# An Antibody Fv Against a Two-Component System Regulatory Protein

The target was a two-component system regulatory protein from Oceanospirillales.

Target sequence: MTKVLLVDDQTIVLLGIAKLLEVSGDIDVLAMLSSGEACIEYLSEHPLPDVILLDIHMPEMNGIDVLKKINKSYTAPVIFLTTFDDEYLCQQAEELGAKGLLKKNIGLEQLLASILKVAAGGHLFPANTPKNISKMTAREDLIARSLVQGKTNKEIAAVHHLSPGTVRNYASNLFEKLGVRNRAEAVVKLKERGLF

Starting Fv, numbered sequentially along each chain: VH: QVQLQESGPGLVKPSETLSLTCTVSGFSHVIHLYHWVRQAPGKGLEWLGVILEDGITDYNTPFTSRLTISVDTSKNQFSLKLSSVTAADTAVYYCARSHVTTLEHWGQGTLVTVSS VL: EIVLTQSPDFQSVTPKEKVTITCRASQSVGNFLHWYQQKPDQSPKLLIKHASKLQSGIPSRFSGSGSGTDFTLTINSLEAEDAATYYCQQENLLPYTFGQGTKLEIK

Predicted complex (target, then binder):
Amino acid sequence: MTKVLLVDDQTIVLLGIAKLLEVSGDIDVLAMLSSGEACIEYLSEHPLPDVILLDIHMPEMNGIDVLKKINKSYTAPVIFLTTFDDEYLCQQAEELGAKGLLKKNIGLEQLLASILKVAAGGHLFPANTPKNISKMTAREDLIARSLVQGKTNKEIAAVHHLSPGTVRNYASNLFEKLGVRNRAEAVVKLKERGLF
Amino acid sequence: QVQLQESGPGLVKPSETLSLTCTVSGFSHVIHLYHWVRQAPGKGLEWLGVILEDGITDYNTPFTSRLTISVDTSKNQFSLKLSSVTAADTAVYYCARSHVTTLEHWGQGTLVTVSS
Amino acid sequence: EIVLTQSPDFQSVTPKEKVTITCRASQSVGNFLHWYQQKPDQSPKLLIKHASKLQSGIPSRFSGSGSGTDFTLTINSLEAEDAATYYCQQENLLPYTFGQGTKLEIK
């Protein structure tokens, strides 16, 4: 049986997924864990699972942070679960070494197939698509983090030793890359991607 | 090896509140479901309700007005309170734990008699 | 509420014979049907989960079958130690429910 670890801060989601997976007869749910910290502690105390199903949106330590910590010490395959996805999030997940990214509303048949494929050493990302998805620059990432914290362009300029005009230019490029029209839309989009 | 043990008064007067505690050999960072089940003398098993370690509960329909299940993770305990008891509430009360589904670990049970 | 009806209520059985216990649900429970054994003065013990999955440490003479509304527990060669009461349980819909039980005695 394929050994799976479930990580999500919503206990109802954990129980629902676990119950569905157990009915298949092919999956052994080793543990349901409600935080990134619990996940790291579990991995330090127990044999590795065949697959980790990992929620991106968790308070304090999000799924991206958890994957980075897992990668330092372990070789367990990770499939992200998310409410929202887009091509940028998929690319980031693949670059960080995740084996897939799935919506939480995925059907049971597809979820089982995905778990079994990854447990066998596969991955869920499509063959490389043409590179029309712009990656955030280091400066755009800095601006994005500051925007989510609620900083104004003037505050961002002061903290990071930039001119306000330079901050406006980086913000404009960031909005274009996110496909949004304004600061409020940018903050929503950045939070959906699990960057902050 | 998880162990569960029920404790509380073995005798309760009619109209009073039946109160039991289940001590668990340790809550963990792993989510489990904790159940109460009872068995009247010579009768079958009756599921009363469930609590998760984060306090989410669900109760069997006949008990929704009288039953409270609570958890105290700092004491490694979860508890049952059943108000307004009658002789019909005389039973062996079990606590149990499930990993996801199925009651895999059971306490040894405690008899509670409702009598004046 | 889902009502589980077991049959028979009671059976006296000669050792080494085959025993069949049925459980009928008032509506479909899919495969969320489980079997427990309770020996006198003991807590119940899980035998089979999800209709047919035999639990670790349970003798292979026990088996389960069925789905939806009709389920069967089978003991292929009854042993004296199998004298107990057997319960089905559903976990498809809250509230979770047990069947009324089937008591097996050995002649």

All structures and binding effects described here were computed, not measured.

## The heavy-chain loops and light CDR2

In the first step, the variant with heavy I31L and D54A was predicted to lower affinity. Heavy I31 had rested against target M32 and S34, sharing a backbone hydrogen bond with M32, and heavy D54 had hydrogen-bonded to target T11. Alanine cannot make that side-chain bond, but the variant had no reliable pose, and neither mutation could be blamed alone.

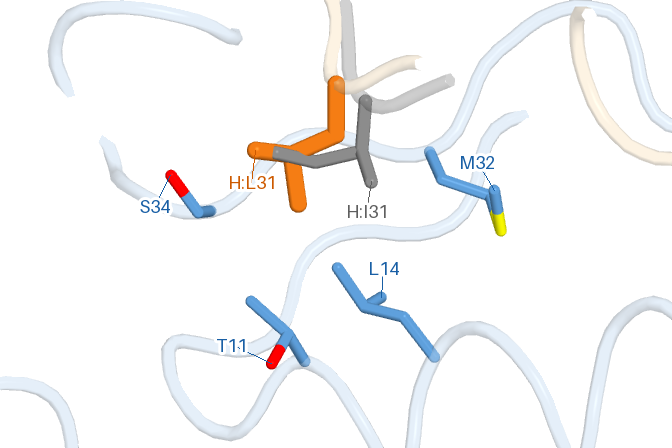
Heavy I31L near target T11, L14, M32 and S34, with the old side chain gray, the new one orange and target residues blue. Each close-up shows one of several predicted models, with close polar atoms joined by dashes; the discussion ignores those that don't recur across predictions.

With heavy T101K, predicted binding diminished. The threonine had lain against target K19 and hydrogen-bonded to E22. A long, positive side chain may have been unwelcome beside the target's lysine, although the mutant could not be placed with confidence.

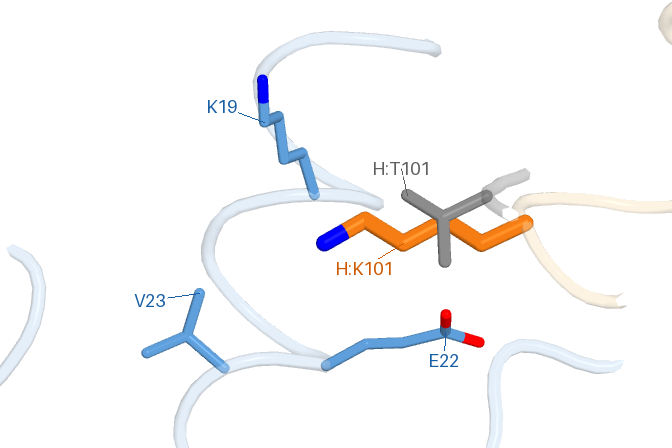
Heavy T101K beside target K19, E22 and V23.

Introducing heavy H29L and light K53H decreased the computed affinity. Heavy H29 had leaned on target A38 and E41, whereas light K53 had only grazed target M1 and G25. No dependable structure showed which change mattered.

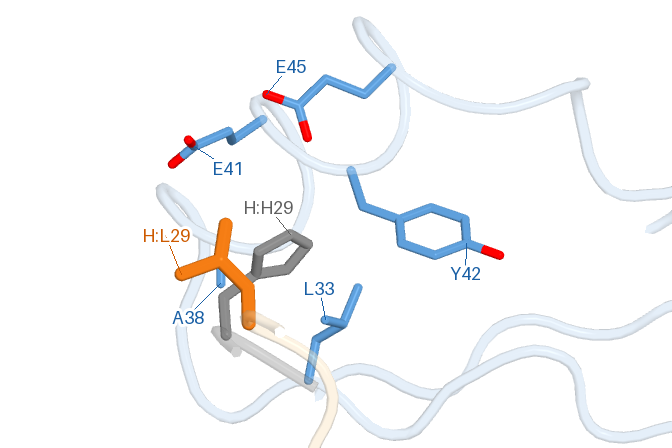
Heavy H29L near target L33, A38, E41 and Y42.

The variant pairing heavy H29F with T101M was modelled as affinity-lowering. It put a nonpolar ring where histidine had met target A38 and E41, and removed the hydroxyl that had bonded to target E22. Either could have been costly, but the new geometry was uncertain.

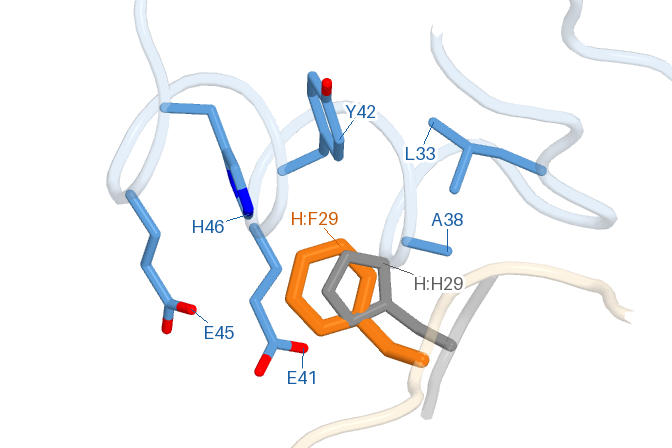
Heavy H29F near target L33, A38, E41 and Y42.

For heavy V100W, predicted binding fell sharply. The valine had nestled among target A18, K19, E22, V29 and M32, between a helix and a strand. Tryptophan was probably too large for that space, though no reliable pose confirmed it. The starting sequence remained the working design.

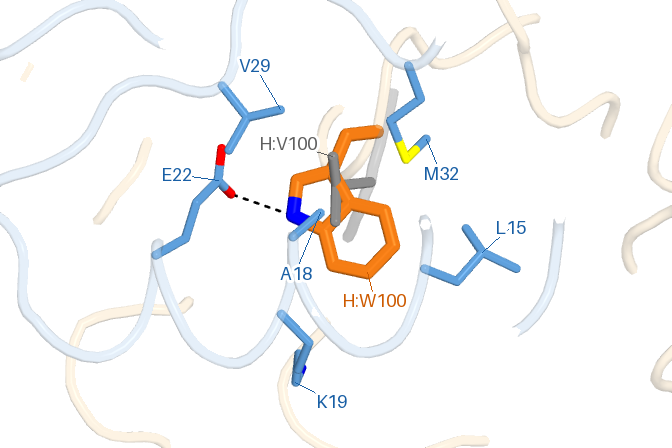
Heavy V100W among target A18, K19, E22, V29 and M32.

## The target strand and its neighbouring helices

Introducing heavy H29I and H99F greatly increased the predicted affinity, and both entered the working design. Heavy I29 kept the contacts with target A38 and E41 and added L33 and Y42. Heavy F99 gave up histidine's hydrogen bond to the target V29 backbone and lay along V29, L30, A31 and M32. Broader nonpolar packing plausibly explained the gain, though each mutation's share was unknown.

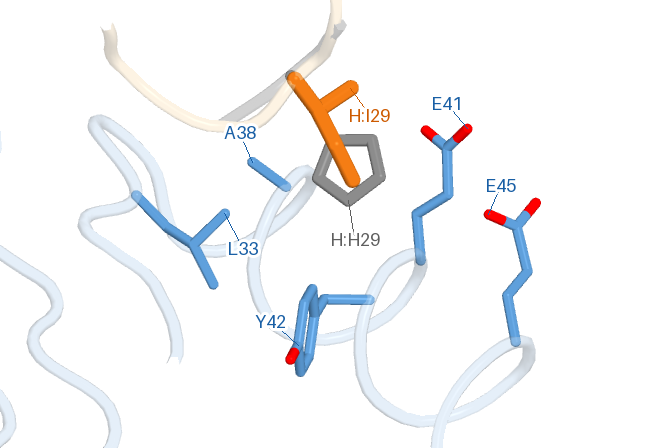
Heavy H29I near target L33, A38, E41 and Y42.

Against this new working design, heavy F99L was predicted to lower affinity and was dropped. Leucine only brushed the stretch from target V29 to M32 that phenylalanine had covered. Hydrophobicity alone seemed insufficient without the reach and flat face of the ring.

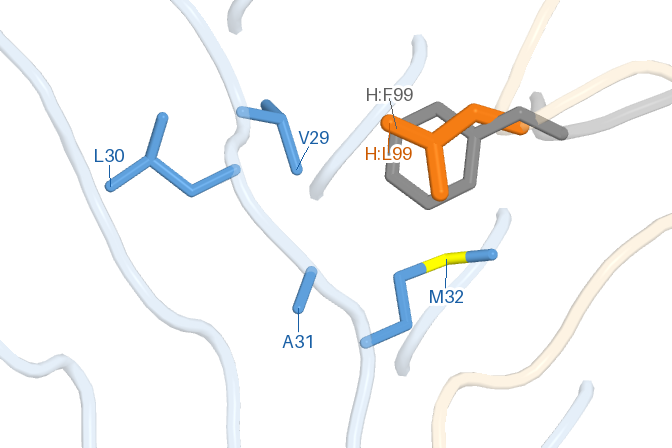
Heavy F99L beside target V29, L30, A31 and M32.

With heavy L33W and T101H, computed binding diminished greatly, and neither was kept. Heavy L33 had packed against target L15, while heavy T101 now only skimmed target K19 and E22. Both replacements were bulkier, suggesting crowding, but the variant's placement was unresolved.

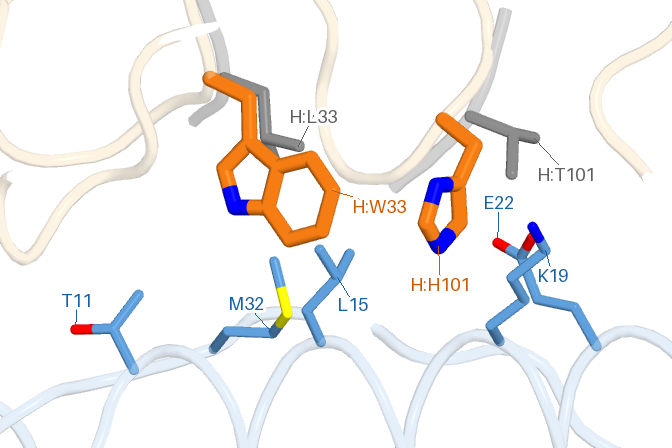
Heavy T101H and L33W, laid onto the earlier design's pose, near target L15, K19 and E22.

## The loops around target K19 and E22

Introducing light K53R and N92G increased the modelled affinity, and both were carried forward. Neither lysine nor arginine at light 53 touched the target steadily, and glycine lost the faint contact of light N92 with target K19. Glycine may have let the loop relax, but these contacts did not explain the gain.

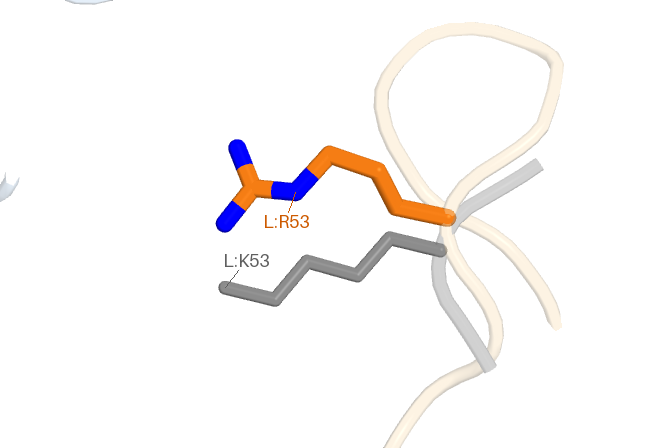
Light K53R, with no target residue close enough to be drawn.

The variant combining heavy I31L with light E91I was predicted to weaken binding and was set aside. Heavy L31 kept the backbone bond and packing with target M32 but exchanged S34 for T11 and L14. Light I91 retained a backbone hydrogen bond to target K19, and light R53 gained a bond to the target E22 backbone. Losing a negative charge near target K19 was one possible cost, and the altered branching at heavy 31 another.

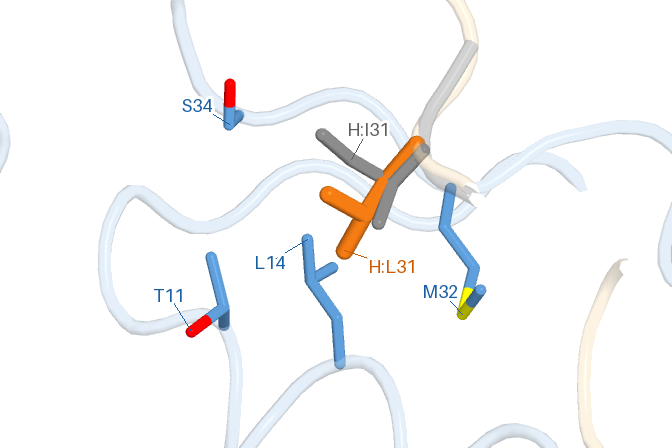
Heavy I31L among target T11, L14, M32 and S34.

For heavy F99L with light Y96R, expected binding diminished, so the working design stood. Leucine again made only glancing contact with the target strand, and light R96 lost the tyrosine's hydrogen bond to target K19. Heavy V100 also parted from target M32, and heavy T101 lost its bond to target E22. Since heavy F99L had been unfavourable alone, the arginine's own effect remained unclear.

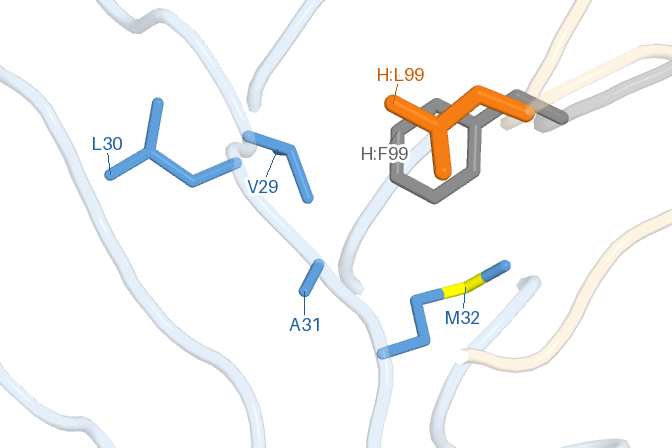
Heavy F99L alongside target V29, L30, A31 and M32.

Introducing heavy F99I and T101Y greatly decreased the predicted affinity, and both were discarded. The pair removed the ring covering target V29 to M32 and put a large ring where threonine had bonded to target E22. Without a trustworthy pose, lost packing and crowding were only inferences.

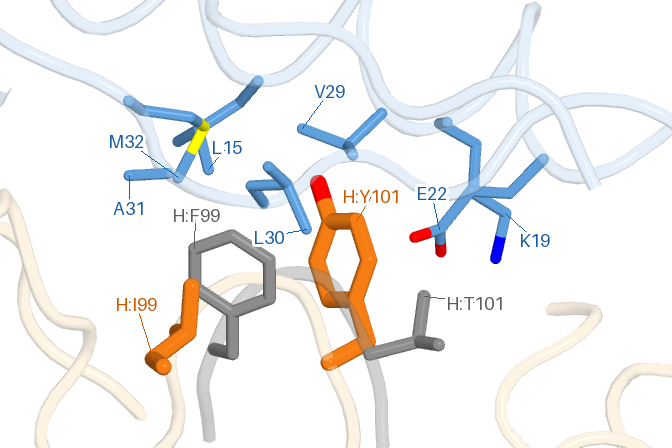
Heavy F99I and T101Y near target K19, E22 and V29 to M32.

The variant with heavy V100D and T101W was computed to be strongly affinity-lowering and was not retained. Heavy V100 had fitted against target A18, K19, E22 and M32, with heavy T101 bonded to target E22. Burying a carboxylate near that glutamate would probably be costly, as might tryptophan's bulk, but no reliable structure emerged.

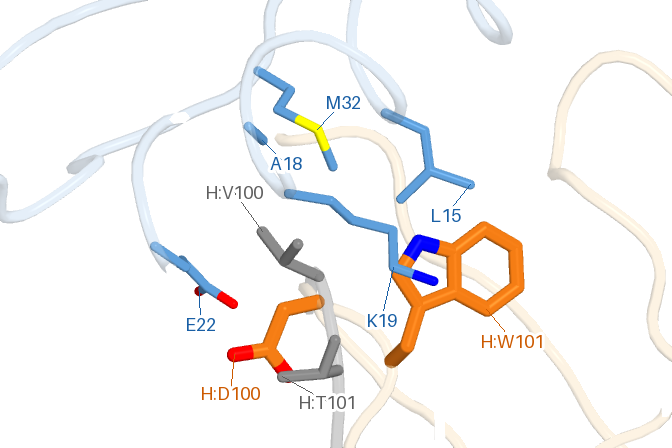
Heavy V100D and T101W, laid onto the earlier design's pose, near target A18, K19, E22 and M32.

With light P95R, predicted binding was greatly enhanced, and the mutation joined the working design. Neither residue touched the target steadily, so the effect appeared indirect. Light E91 exchanged its backbone hydrogen bond to target K19 for a salt bridge, and the heavy V100 backbone bonded to the same lysine. Heavy I31 gained contact with target T11, while heavy T101 lost its bond to target E22. Removing proline's constraint may have allowed light CDR3 to settle differently.

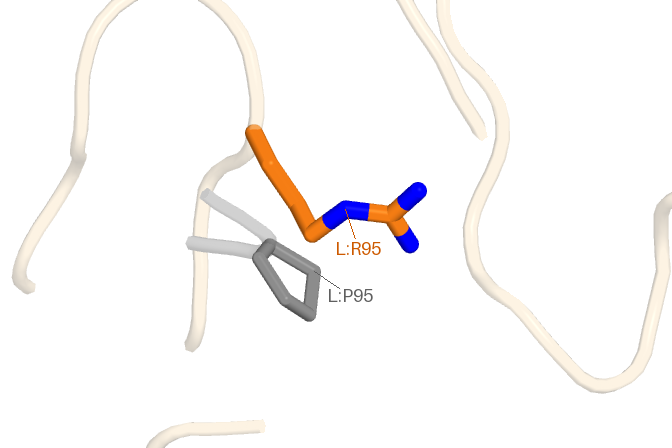
Light P95R, with no target residue close enough to be drawn.

## Heavy CDR3 and CDR2

Introducing heavy V100R sharply decreased the modelled affinity, so valine stayed. Arginine formed a salt bridge with target E22 and a hydrogen bond to the V29 backbone, but gave up the contacts with target A18 and K19. Although light F32 and E91 gained contacts, heavy I29 lost target L33 and A38, and heavy L33 lost target L15. The long side chain apparently made its polar bonds at the expense of the wider fit.

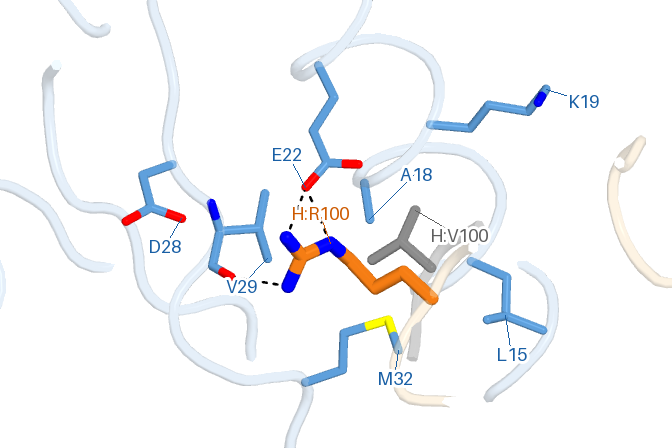
Heavy V100R among target A18, K19, E22, V29 and M32.

The heavy D54R variant was predicted to leave affinity about the same and was not adopted. Aspartate's hydrogen bond and packing with target T11 gave way to faint contacts with D9 and S34. Elsewhere, light K49 gained a salt bridge with target E22, and heavy V100 lost contact with target M32. These changes may have offset one another.

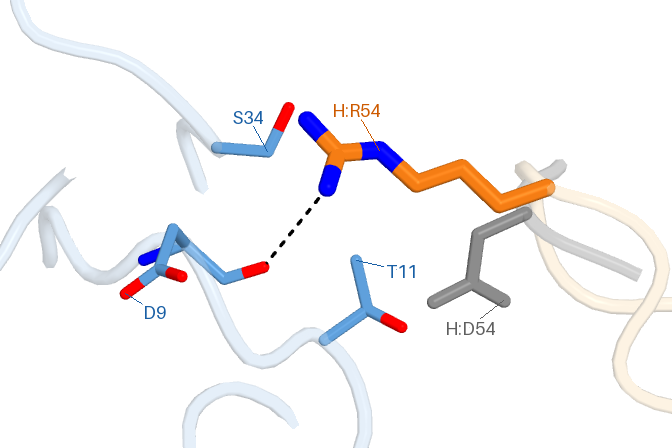
Heavy D54R near target D9, T11 and S34.

## The interface as a whole

The best design carried heavy H29I and H99F with light K53R, N92G and P95R. Its interface was modelled confidently, and its predicted binding was far stronger than that of the starting Fv.

Final sequence: VH: QVQLQESGPGLVKPSETLSLTCTVSGFSIVIHLYHWVRQAPGKGLEWLGVILEDGITDYNTPFTSRLTISVDTSKNQFSLKLSSVTAADTAVYYCARSFVTTLEHWGQGTLVTVSS VL: EIVLTQSPDFQSVTPKEKVTITCRASQSVGNFLHWYQQKPDQSPKLLIKHASRLQSGIPSRFSGSGSGTDFTLTINSLEAEDAATYYCQQEGLLRYTFGQGTKLEIK

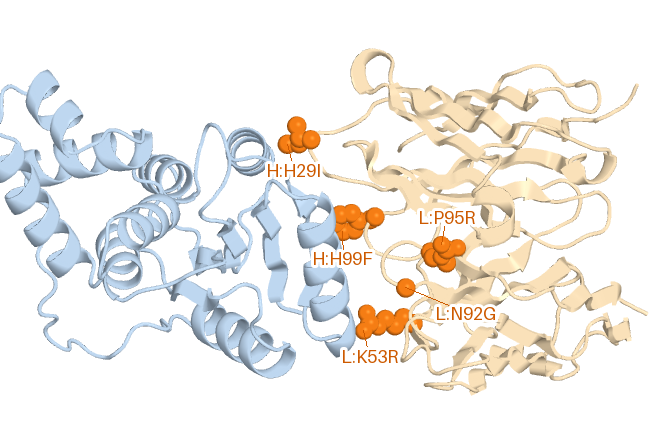
The final complex, with the target pale blue, the binder pale orange and side chains that differ from the start as orange spheres.

The predictions favoured close nonpolar packing along target V29 to L33 and the helix bearing A38 and Y42. Heavy I29, V30 and I31 supplied branched side chains, with I31 also bonding backbone to backbone with target M32. Heavy 99 did better with phenylalanine than with leucine, and heavy 100 did best with compact, uncharged valine. Heavy L33, L52 and I56, with light L93 and L94, covered target T11, I12 and L15.

Around target K19, the favoured arrangement combined an acidic light E91 with backbone hydrogen bonds from heavy V100 and light G92, apparently helped by arginine in place of proline at light 95. Light F32 covered target K19 and V23, and light H50 hydrogen-bonded to target E22.

Heavy 54 tolerated a charge reversal, but the predictions argued against bulk or charge at heavy 100 and against removing the ring at heavy 99. Every variant with a larger residue at heavy 101 also fared worse, although only lysine was tried alone.